# Mutating an antibody Fv against a UspA domain-containing protein

The target is a UspA domain-containing protein from Bacteriovoracales.

Target sequence: MKKIVLFSQLEEESLNQLKKIGTHMNVADFEFHLVHCHKIQVYMNELSLYSYPSEEQFEEMKKATDNILKQFANEMGLKHFHVHSFLDSDPKDRCSTFLEDIDANLCVVATRGKKGLDGVFESSFANHMNKYAPCDVLALRPAK

Starting Fv: VH: EVQLQQSGTVLARPGASVKMSCEASGYTFTKYSIHWVKQRPGQGLEWIGAIRPADGGTSYIQKFKGKAKLTAVTSTTSVYMELSSLTNEDSAVYYCTLYIYDRPLYYWGQGTLVTVSA VL: EIVLTQSPVTLSVTPGDSVSLSCRASRDVSNDLHWFQQTSHESPRLLIKYASIRDSGIPSRFSGSGSGTDFTLSINSVETEDFGMYFCQQSYTTPKTFGGGTKLEIK

Predicted complex (target, then binder):
Amino acid sequence: MKKIVLFSQLEEESLNQLKKIGTHMNVADFEFHLVHCHKIQVYMNELSLYSYPSEEQFEEMKKATDNILKQFANEMGLKHFHVHSFLDSDPKDRCSTFLEDIDANLCVVATRGKKGLDGVFESSFANHMNKYAPCDVLALRPAK
Amino acid sequence: EVQLQQSGTVLARPGASVKMSCEASGYTFTKYSIHWVKQRPGQGLEWIGAIRPADGGTSYIQKFKGKAKLTAVTSTTSVYMELSSLTNEDSAVYYCTLYIYDRPLYYWGQGTLVTVSA
Amino acid sequence: EIVLTQSPVTLSVTPGDSVSLSCRASRDVSNDLHWFQQTSHESPRLLIKYASIRDSGIPSRFSGSGSGTDFTLSINSVETEDFGMYFCQQSYTTPKTFGGGTKLEIK
């Protein structure tokens, strides 16, 4: 079964964008992996405030995040899915490594439709995946 | 590189206590918990407990409460497990292992063999 | 505490066979289920983490699936180096627990 990775924020807007995959494919035919990577804040050199959660703090954050992703998958009507929560100082790199680890066939990214200098791939994450992902990329536009 | 170096084989009598060590290197010692696992000869793996070196916080599975005691010494980046009131059932290999949430229990010590005999 | 029940207890196969090992949790552990291999008297080796992610350097013949309470480790085309013990372990809640193990042995 082909593997499709959905990169998700934990907000309703992200869910609404991801729901659009049903207009492009029969979701029952695929194994989905919903992913959120929490970013560790890394500041300047010797003056940086470096925050790294304890094992217990990460476990609680992961439980909360996994529950949200499961709710999203159910609301999208996915039949075969897994949820993944990561923590990394470089989410783009961590997520690219994940795509390789599972031999993903397609990854799905969402773009933000904010005013200003926005474009289809204005977000740093979506631009990175479009350029460097080790698999095909589907970019979803904001929900109408 | 991350290494967990455990203390050597222990021969003990019933009723005695033993204290074994796990010296950690290659990472920031206070960042991750060290977990302890028992394996009797020809048997499966049994989780004992864990210690958080940053604050000395411990947890144990019920079977080992009062049996095992975990402590940490930051200055030598070492964790210790003391087993008390030894019986033949305590004869086993005891491993320390490192919990890193990207690679949980990837790094293991080589094990400490404890033999309890009269 | 969460009990992990592995089945079968022993699985006898010929090199080249494909096999599936089962781990069932007494309560929902989400994807916080990991698989370990132990061959000979050495320390356990992490194979699969978070139910389905191969750890770095693990051959692609190993794969994991499942979530919640039912988990499977699959080995496509067993090789001679694969014989040994396989354990599942949950990290969803403390106390962490291991399954009783499945012995993969040559027929």
């Amino acid at each position: 079964m082909k593997k499709i990775v959905l990169f998700s924020q934990l907000e309703e807007e992200s869910l609404n964008q991801l729901k659009k995959i049903g207009t492009h494919m029969n979701v029952a035919d695929f194994e989905f992996h919903l992913v959120h990577c929490h970013k560790i804040q890394v500041y300047m050199n010797e003056l940086s405030l470096y925050s790294y959660p304890s094992e217990e703090q990460f476990e609680e954050m992961k439980k909360a995040t996994d529950n949200i992703l499961k709710q999203f998958a159910n609301e999208m009507g996915l039949k075969h899915f897994h949820v993944h929560s990561f923590l990394d100082s470089d989410p783009k790199d961590r997520c690219s490594t994940f795509l390789e680890d599972i031999d993903a066939n397609l990854c799905v990214v969402a773009t933000r439709g904010k005013k200003g200098l926005d474009g289809v791939f204005e977000s740093s994450f979506a631009n990175h995946m479009n350029k460097y992902a080790p698999c095909d990329v589907l970019a979803l536009r904001p929900a109408k | 590189e991350v290494q967990l170096q455990q203390s050597g084989t222990v021969l003990a009598r019933p009723g005695a206590s033993v204290k074994m060590s796990c010296e950690a290197s290659g990472y920031t010692f206070t960042k991750y918990s060290i977990h302890w696992v028992k394996q009797r000869p020809g048997q499966g793996l049994e989780w004992i407990g864990a210690i958080r070196p940053a604050d000395g916080g411990t947890s144990y599975i019920q079977k080992f409460k009062g049996k095992a005691k975990l402590t940490a010494v930051t200055s030598t980046t070492s964790v210790y497990m003391e087993l008390s009131s030894l019986t033949n059932e305590d004869s086993a290999v005891y491993y320390c292992t490192l919990y890193i949430y990207d690679r949980p229990l990837y790094y293991w010590g080589q094990g400490t063999l404890v033999t309890v005999s009269a | 505490e969460i009990v992990l029940t592995q089945s079968p207890v022993t699985l006898s196969v010929t090199p080249g066979d494909s096999v599936s090992l089962s781990c069932r949790a007494s309560r929902d552990v989400s994807n916080d289920l990991h698989w370990f291999q132990q061959t000979s008297h050495e320390s356990p080796r992490l194979l699969i983490k978070y139910a389905s992610i191969r750890d770095s350097g693990i051959p692609s013949r190993f794969s994991g699936s499942g979530s919640g309470t039912d988990f499977t480790l699959s080995i496509n085309s067993v090789e001679t180096e694969d014989f040994g013990m396989y354990f599942c372990q949950q990290s969803y809640t403390t106390p962490k627990t291991f399954g009783g193990g499945t012995k993969l042995e040559i027929k």

All structures and mutation effects described here come from computation, not from laboratory measurement.

## H:Asp102Val and L:Ser52Asn

The mutant combining H:Asp102Val and L:Ser52Asn underperforms the starting design in silico. (H: and L: mark the binder's heavy and light chains, target residues have no prefix, and each chain is numbered sequentially.)

H:Asp102, in CDR-H3, forms a salt bridge with Arg94, although it also lies near the like-charged Asp88. L:Ser52, in CDR-L2, only grazes His33, His82 and His84. Losing the salt bridge is a plausible cause, but the mutant cannot be placed reliably on the target, and the two effects cannot be separated.

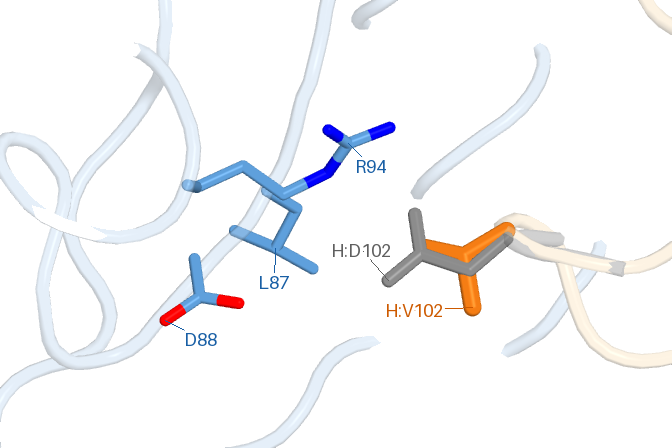
H:Asp102Val overlaid on the earlier pose, with the old side chain gray, the new one orange, and target residues Leu87, Asp88 and Arg94 blue. In every panel, a dashed line is a polar contact in that particular model; the description keeps to bonds found in a majority of the models.

## H:Arg52Tyr

H:Arg52Tyr, in CDR-H2, is predicted to impair binding. The arginine makes a salt bridge with the target's Glu56. Tyrosine can donate a hydrogen bond but has no positive charge, so it is probably a poorer partner for that carboxylate. No dependable pose emerges to show where the ring would go.

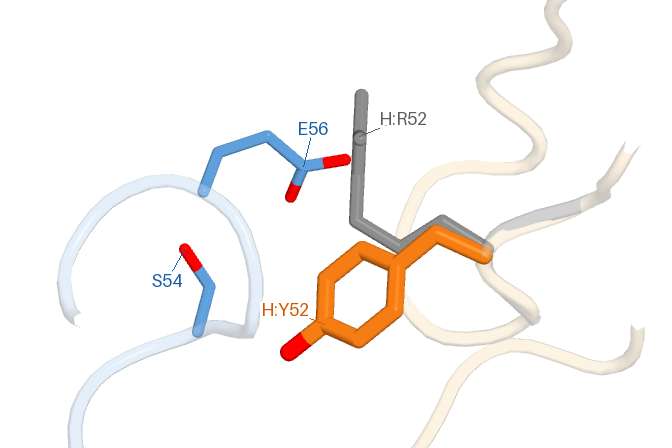
H:Arg52Tyr superimposed on the earlier pose, beside target residues Ser54 and Glu56.

## H:Ser33Ala

In CDR-H1, H:Ser33Ala is expected to reduce affinity. The serine hydrogen-bonds to Glu55, a target residue also held by H:His35 and H:Tyr99. The mutant's binding mode is uncertain, but because alanine differs from serine only by the hydroxyl, the result suggests that a polar group matters here.

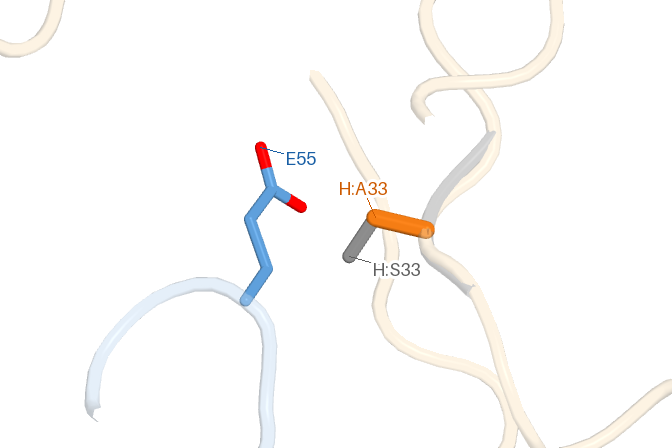
H:Ser33Ala laid over the earlier pose, with the target's Glu55.

## L:Ser52Ala and L:Tyr92Trp

Together, L:Ser52Ala and L:Tyr92Trp are predicted to impair binding. L:Tyr92, in CDR-L3, rests against Lys63 and hydrogen-bonds to it through the backbone. The larger tryptophan may fit this spot poorly, while alanine removes a hydroxyl at the edge of the interface. Without a trustworthy pose or the single mutants, neither can be assigned the loss.

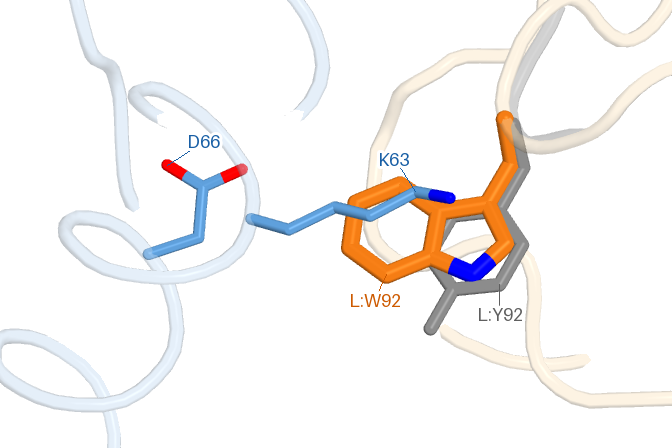
L:Tyr92Trp placed on the earlier pose, near target residues Lys63 and Asp66.

## H:Ser33Thr and L:Lys96Asp

Pairing H:Ser33Thr with L:Lys96Asp gives a mutant that underperforms in silico. L:Lys96, in CDR-L3, forms a salt bridge with Glu59, and aspartate would set a negative charge against that acid. Threonine keeps a hydroxyl for Glu55 but adds a methyl branch. Charge reversal seems the likelier cause, though it is not tested alone and the modelled complex is unreliable.

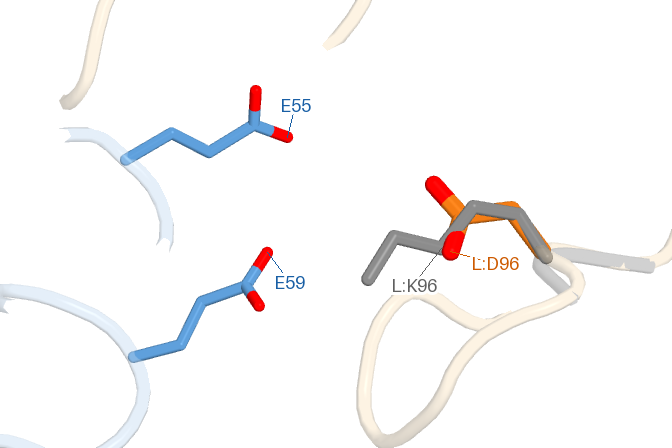
L:Lys96Asp overlaid on the earlier pose, with target residues Glu55 and Glu59.

## L:Asn31Tyr and L:Ser52Leu

The combination of L:Asn31Tyr and L:Ser52Leu is expected to reduce affinity, so the starting design remains the running best. L:Asn31, in CDR-L1, hydrogen-bonds to Lys62 and to the backbone of Val83. Its compact amide can both donate and accept, in a geometry that tyrosine is unlikely to reproduce. Leucine adds bulk nearby and may contribute too, but the new contacts cannot be modelled with confidence.

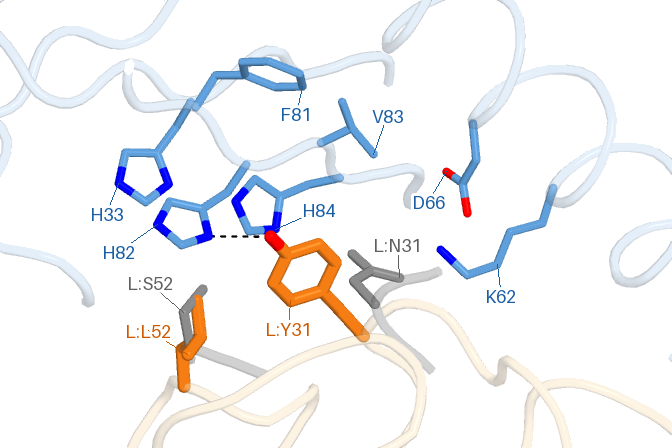
L:Asn31Tyr and L:Ser52Leu, with target residues including His33, Lys62, Val83 and His84.

## H:Lys31Ile

H:Lys31Ile, in CDR-H1, is predicted to improve binding. The lysine lies against the target's Tyr52, whereas the isoleucine has no persistent contact in this model. Elsewhere, a close approach between the like charges of L:Asp32 and Asp66 disappears.

The local contacts do not explain the gain, though a lysine can be costly to shield from water at an interface. This mutant becomes the running best.

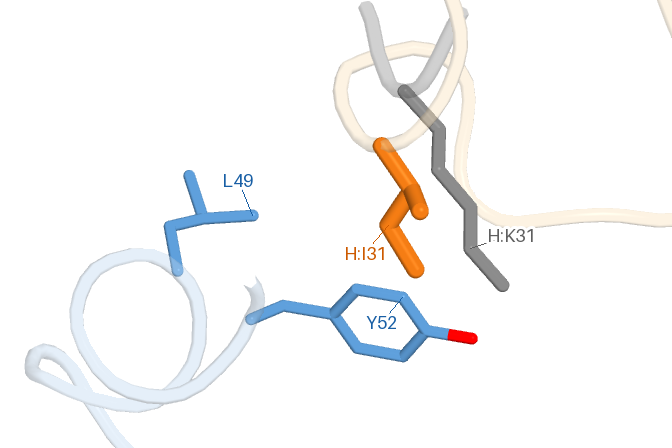
H:Lys31Ile beside target residues Leu49 and Tyr52.

## H:Gly57Ser

With H:Gly57Ser, predicted binding is essentially unchanged. Neither glycine nor serine engages the target steadily from this CDR-H2 position, which probably explains the tolerance. L:Ile53 picks up packing against His84 without evident benefit, and the mutation is not kept.

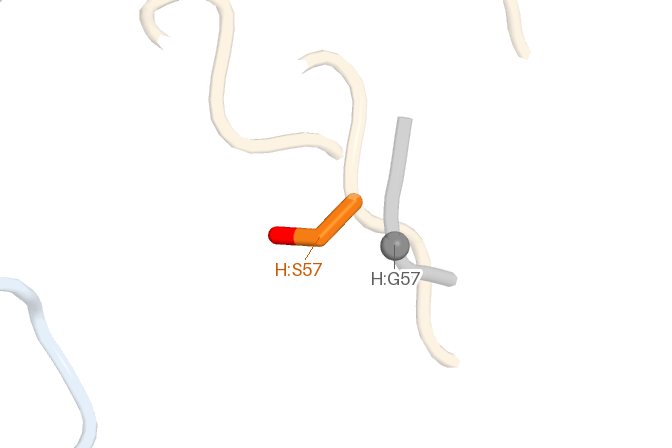
H:Gly57Ser, with no target residue near enough to be drawn.

## L:Asn31Lys

L:Asn31Lys is expected to reduce affinity sharply. It removes the amide that bonds to Lys62 and the Val83 backbone, and would bring a positive charge close to Lys62. No convincing pose is found, so repulsion remains an inference. Both this mutant and the one carrying tyrosine here are consistent with a need for a short, neutral, polar side chain.

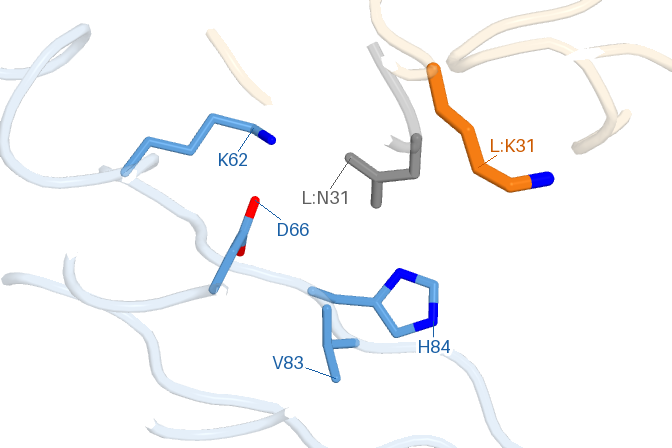
L:Asn31Lys among target residues Lys62, Asp66, Val83 and His84.

## H:Tyr101Pro

The H:Tyr101Pro mutant performs about as well in silico as the running best. This CDR-H3 tyrosine lies against Glu55, Phe58 and Leu87, while proline retains only Leu87. The contacts do not explain why so much packing is dispensable; perhaps proline compensates by stiffening the loop. The running best keeps its tyrosine.

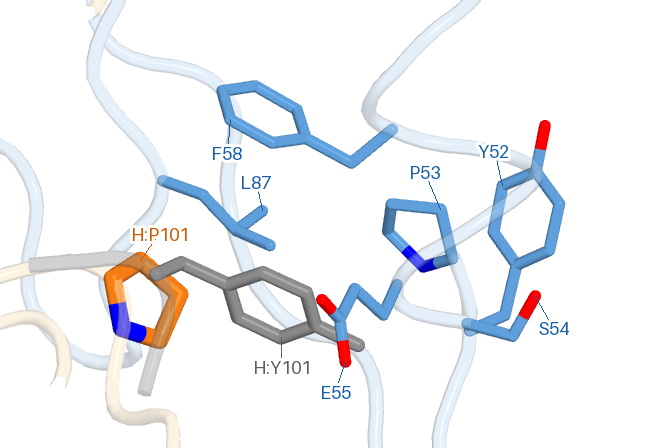
H:Tyr101Pro, with target residues including Glu55, Phe58 and Leu87.

## H:Ser33Asn and H:Tyr99Ile

Introduced together, H:Ser33Asn and H:Tyr99Ile are expected to enhance affinity greatly. Where serine hydrogen-bonds to Glu55, H:Asn33 packs against Glu55 and hydrogen-bonds to Glu56. In CDR-H3, H:Ile99 touches Glu55 as the tyrosine does. Elsewhere, L:Asp32 again approaches Asp66, and H:Asp102 stops packing against Arg94.

Asparagine's longer reach may let it engage both glutamates, which would fit the predicted loss with alanine, but isoleucine could also contribute. Both mutations enter the running best.

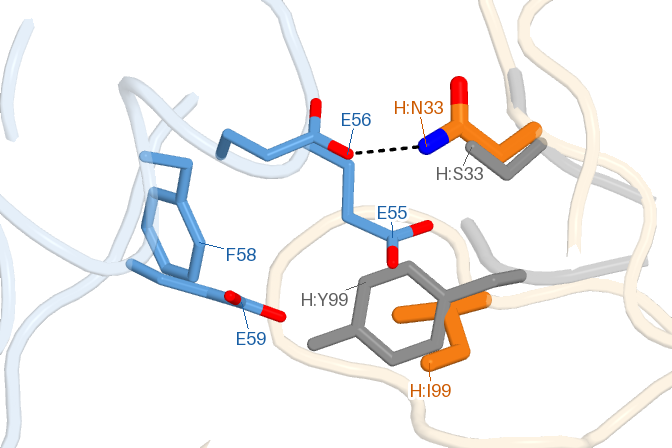
H:Ser33Asn and H:Tyr99Ile near target residues Glu55, Glu56, Phe58 and Glu59.

## H:Ile99Tyr and H:Leu105Glu

A mutant with the reversion H:Ile99Tyr plus H:Leu105Glu outperforms the running best in silico. The restored tyrosine still meets Glu55, and neither leucine nor glutamate at H:105 has a lasting target contact. Between them, H:Tyr101 gains a hydrogen bond to Ser51 and packing against Ser54 and Glu55. Meanwhile, H:Asp102 loses its salt bridge to Arg94, and L:Ile53 loses contact with Phe98.

The benefit may therefore be indirect, arising from how CDR-H3 settles on the target. The Arg94 salt bridge appears dispensable in this setting, a caution against blaming its loss alone for the H:Asp102Val result. Both mutations are carried forward.

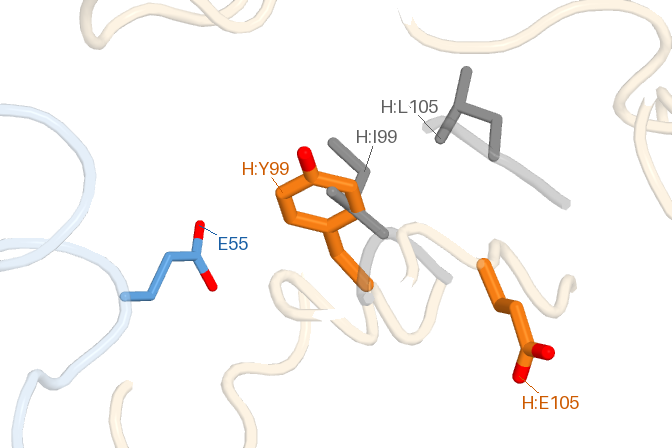
H:Ile99Tyr and H:Leu105Glu, with the target's Glu55.

## L:Ser30Arg

L:Ser30Arg, in CDR-L1, is predicted to impair binding severely. In the running best, the serine sits against Asp66 and hydrogen-bonds to it. Arginine might seem a natural partner for that acid, but it bonds to Asn67 instead, and the Fv shifts on the target. The long side chain probably cannot fit where serine does.

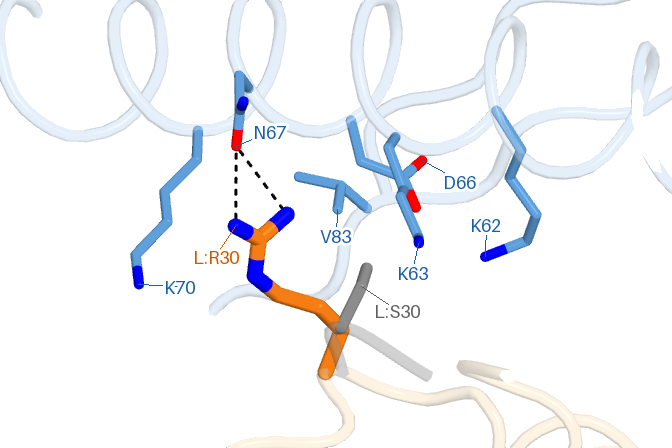
L:Ser30Arg, with target residues including Asp66, Asn67 and Lys70.

## L:Thr94Val

L:Thr94Val leaves expected affinity about where it is. This CDR-L3 threonine hydrogen-bonds to Glu59 through both its side chain and its backbone. Valine, similar in shape but nonpolar, only brushes Glu59, and the bond from L:Thr93 to Lys63 also goes. The contacts alone would suggest a loss, though hydrogen bonds that compete with water often contribute little. Threonine stays.

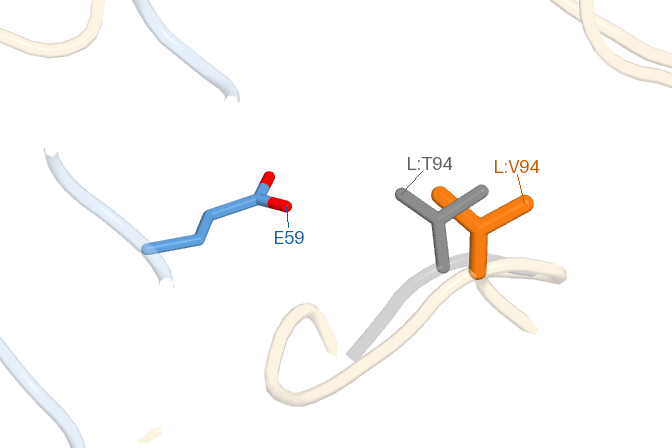
L:Thr94Val next to the target's Glu59.

## L:Thr93Asn

In silico, L:Thr93Asn underperforms by a wide margin. Both threonine and asparagine hydrogen-bond to Lys63 from this CDR-L3 position, and the only contact lost is on the other chain, between H:Asp102 and Ile40. That hardly explains so large a drop. Threonine's branched side chain may help to hold the loop in shape.

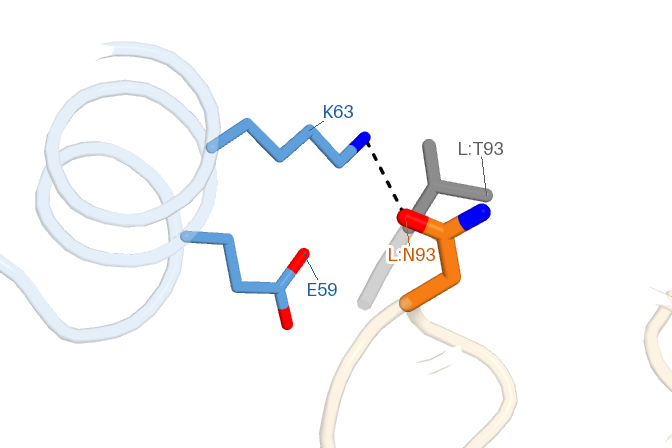
L:Thr93Asn with target residues Glu59 and Lys63.

## L:Tyr92Lys

L:Tyr92Lys is expected to reduce affinity and is not kept. Either side chain packs against Lys63, but lysine replaces an aromatic surface with a flexible chain of the same charge as its partner, probably a poorer match. The earlier mutant containing tryptophan here also fits a preference for tyrosine, although it carries a second mutation.

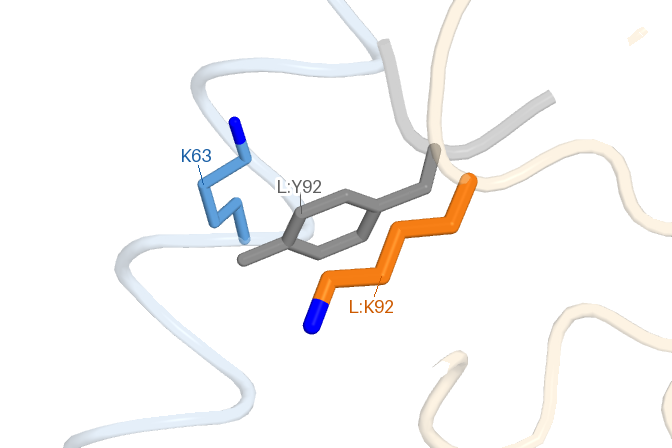
L:Tyr92Lys beside the target's Lys63.

## The resulting design

The overall best is the mutant produced by H:Ile99Tyr and H:Leu105Glu, which far outperforms the starting design in silico. Its net mutations are H:Lys31Ile, H:Ser33Asn and H:Leu105Glu, and its light chain is unchanged.

Final Fv: VH: EVQLQQSGTVLARPGASVKMSCEASGYTFTIYNIHWVKQRPGQGLEWIGAIRPADGGTSYIQKFKGKAKLTAVTSTTSVYMELSSLTNEDSAVYYCTLYIYDRPEYYWGQGTLVTVSA VL: EIVLTQSPVTLSVTPGDSVSLSCRASRDVSNDLHWFQQTSHESPRLLIKYASIRDSGIPSRFSGSGSGTDFTLSINSVETEDFGMYFCQQSYTTPKTFGGGTKLEIK

This complex is modelled with confidence. H:Ile31 now packs against Val42 and Leu49, offering a possible reason for its earlier benefit, and H:Asn33 hydrogen-bonds to both Glu55 and Glu56.

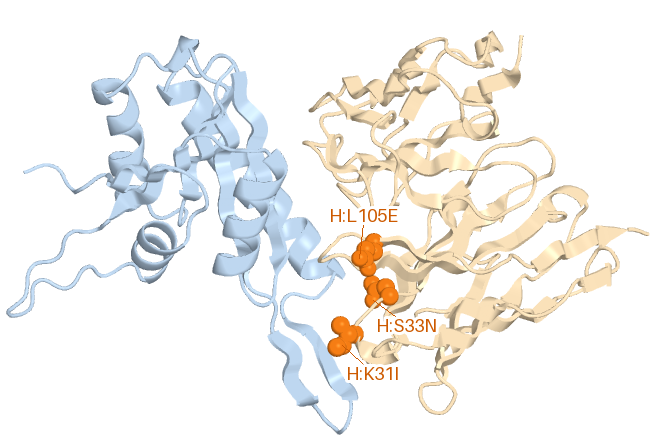
The whole final complex, with the target pale blue, the binder pale orange, and side chains that differ from the start as orange spheres.

## What this target wants from a binder

The predictions favor hydrogen-bond donors and positive charges opposite the target's acidic helical stretch: H:Asn33 and H:His35 at Glu55, H:Arg52 at Glu56, and L:Lys96 at Glu59. Nearby, they favor a hydrophobic side chain at H:31 for Val42 and Leu49. H:Tyr101 packs broadly, although proline is tolerated in an earlier design, and H:Glu105 is supported only together with H:Tyr99.

Around Lys62, Lys63 and Asp66, the models prefer the existing light chain, with small polar residues at L:30, L:31 and L:93 and tyrosine at L:92, while L:Asp32 supplies a salt bridge to Lys62. Polarity alone is not enough, since asparagine cannot stand in for L:Thr93.

The predictions argue against long basic side chains at L:30, L:31 and L:92, against removing the polar group at H:33, and against giving up the positive charge at H:52 or, less certainly, L:96.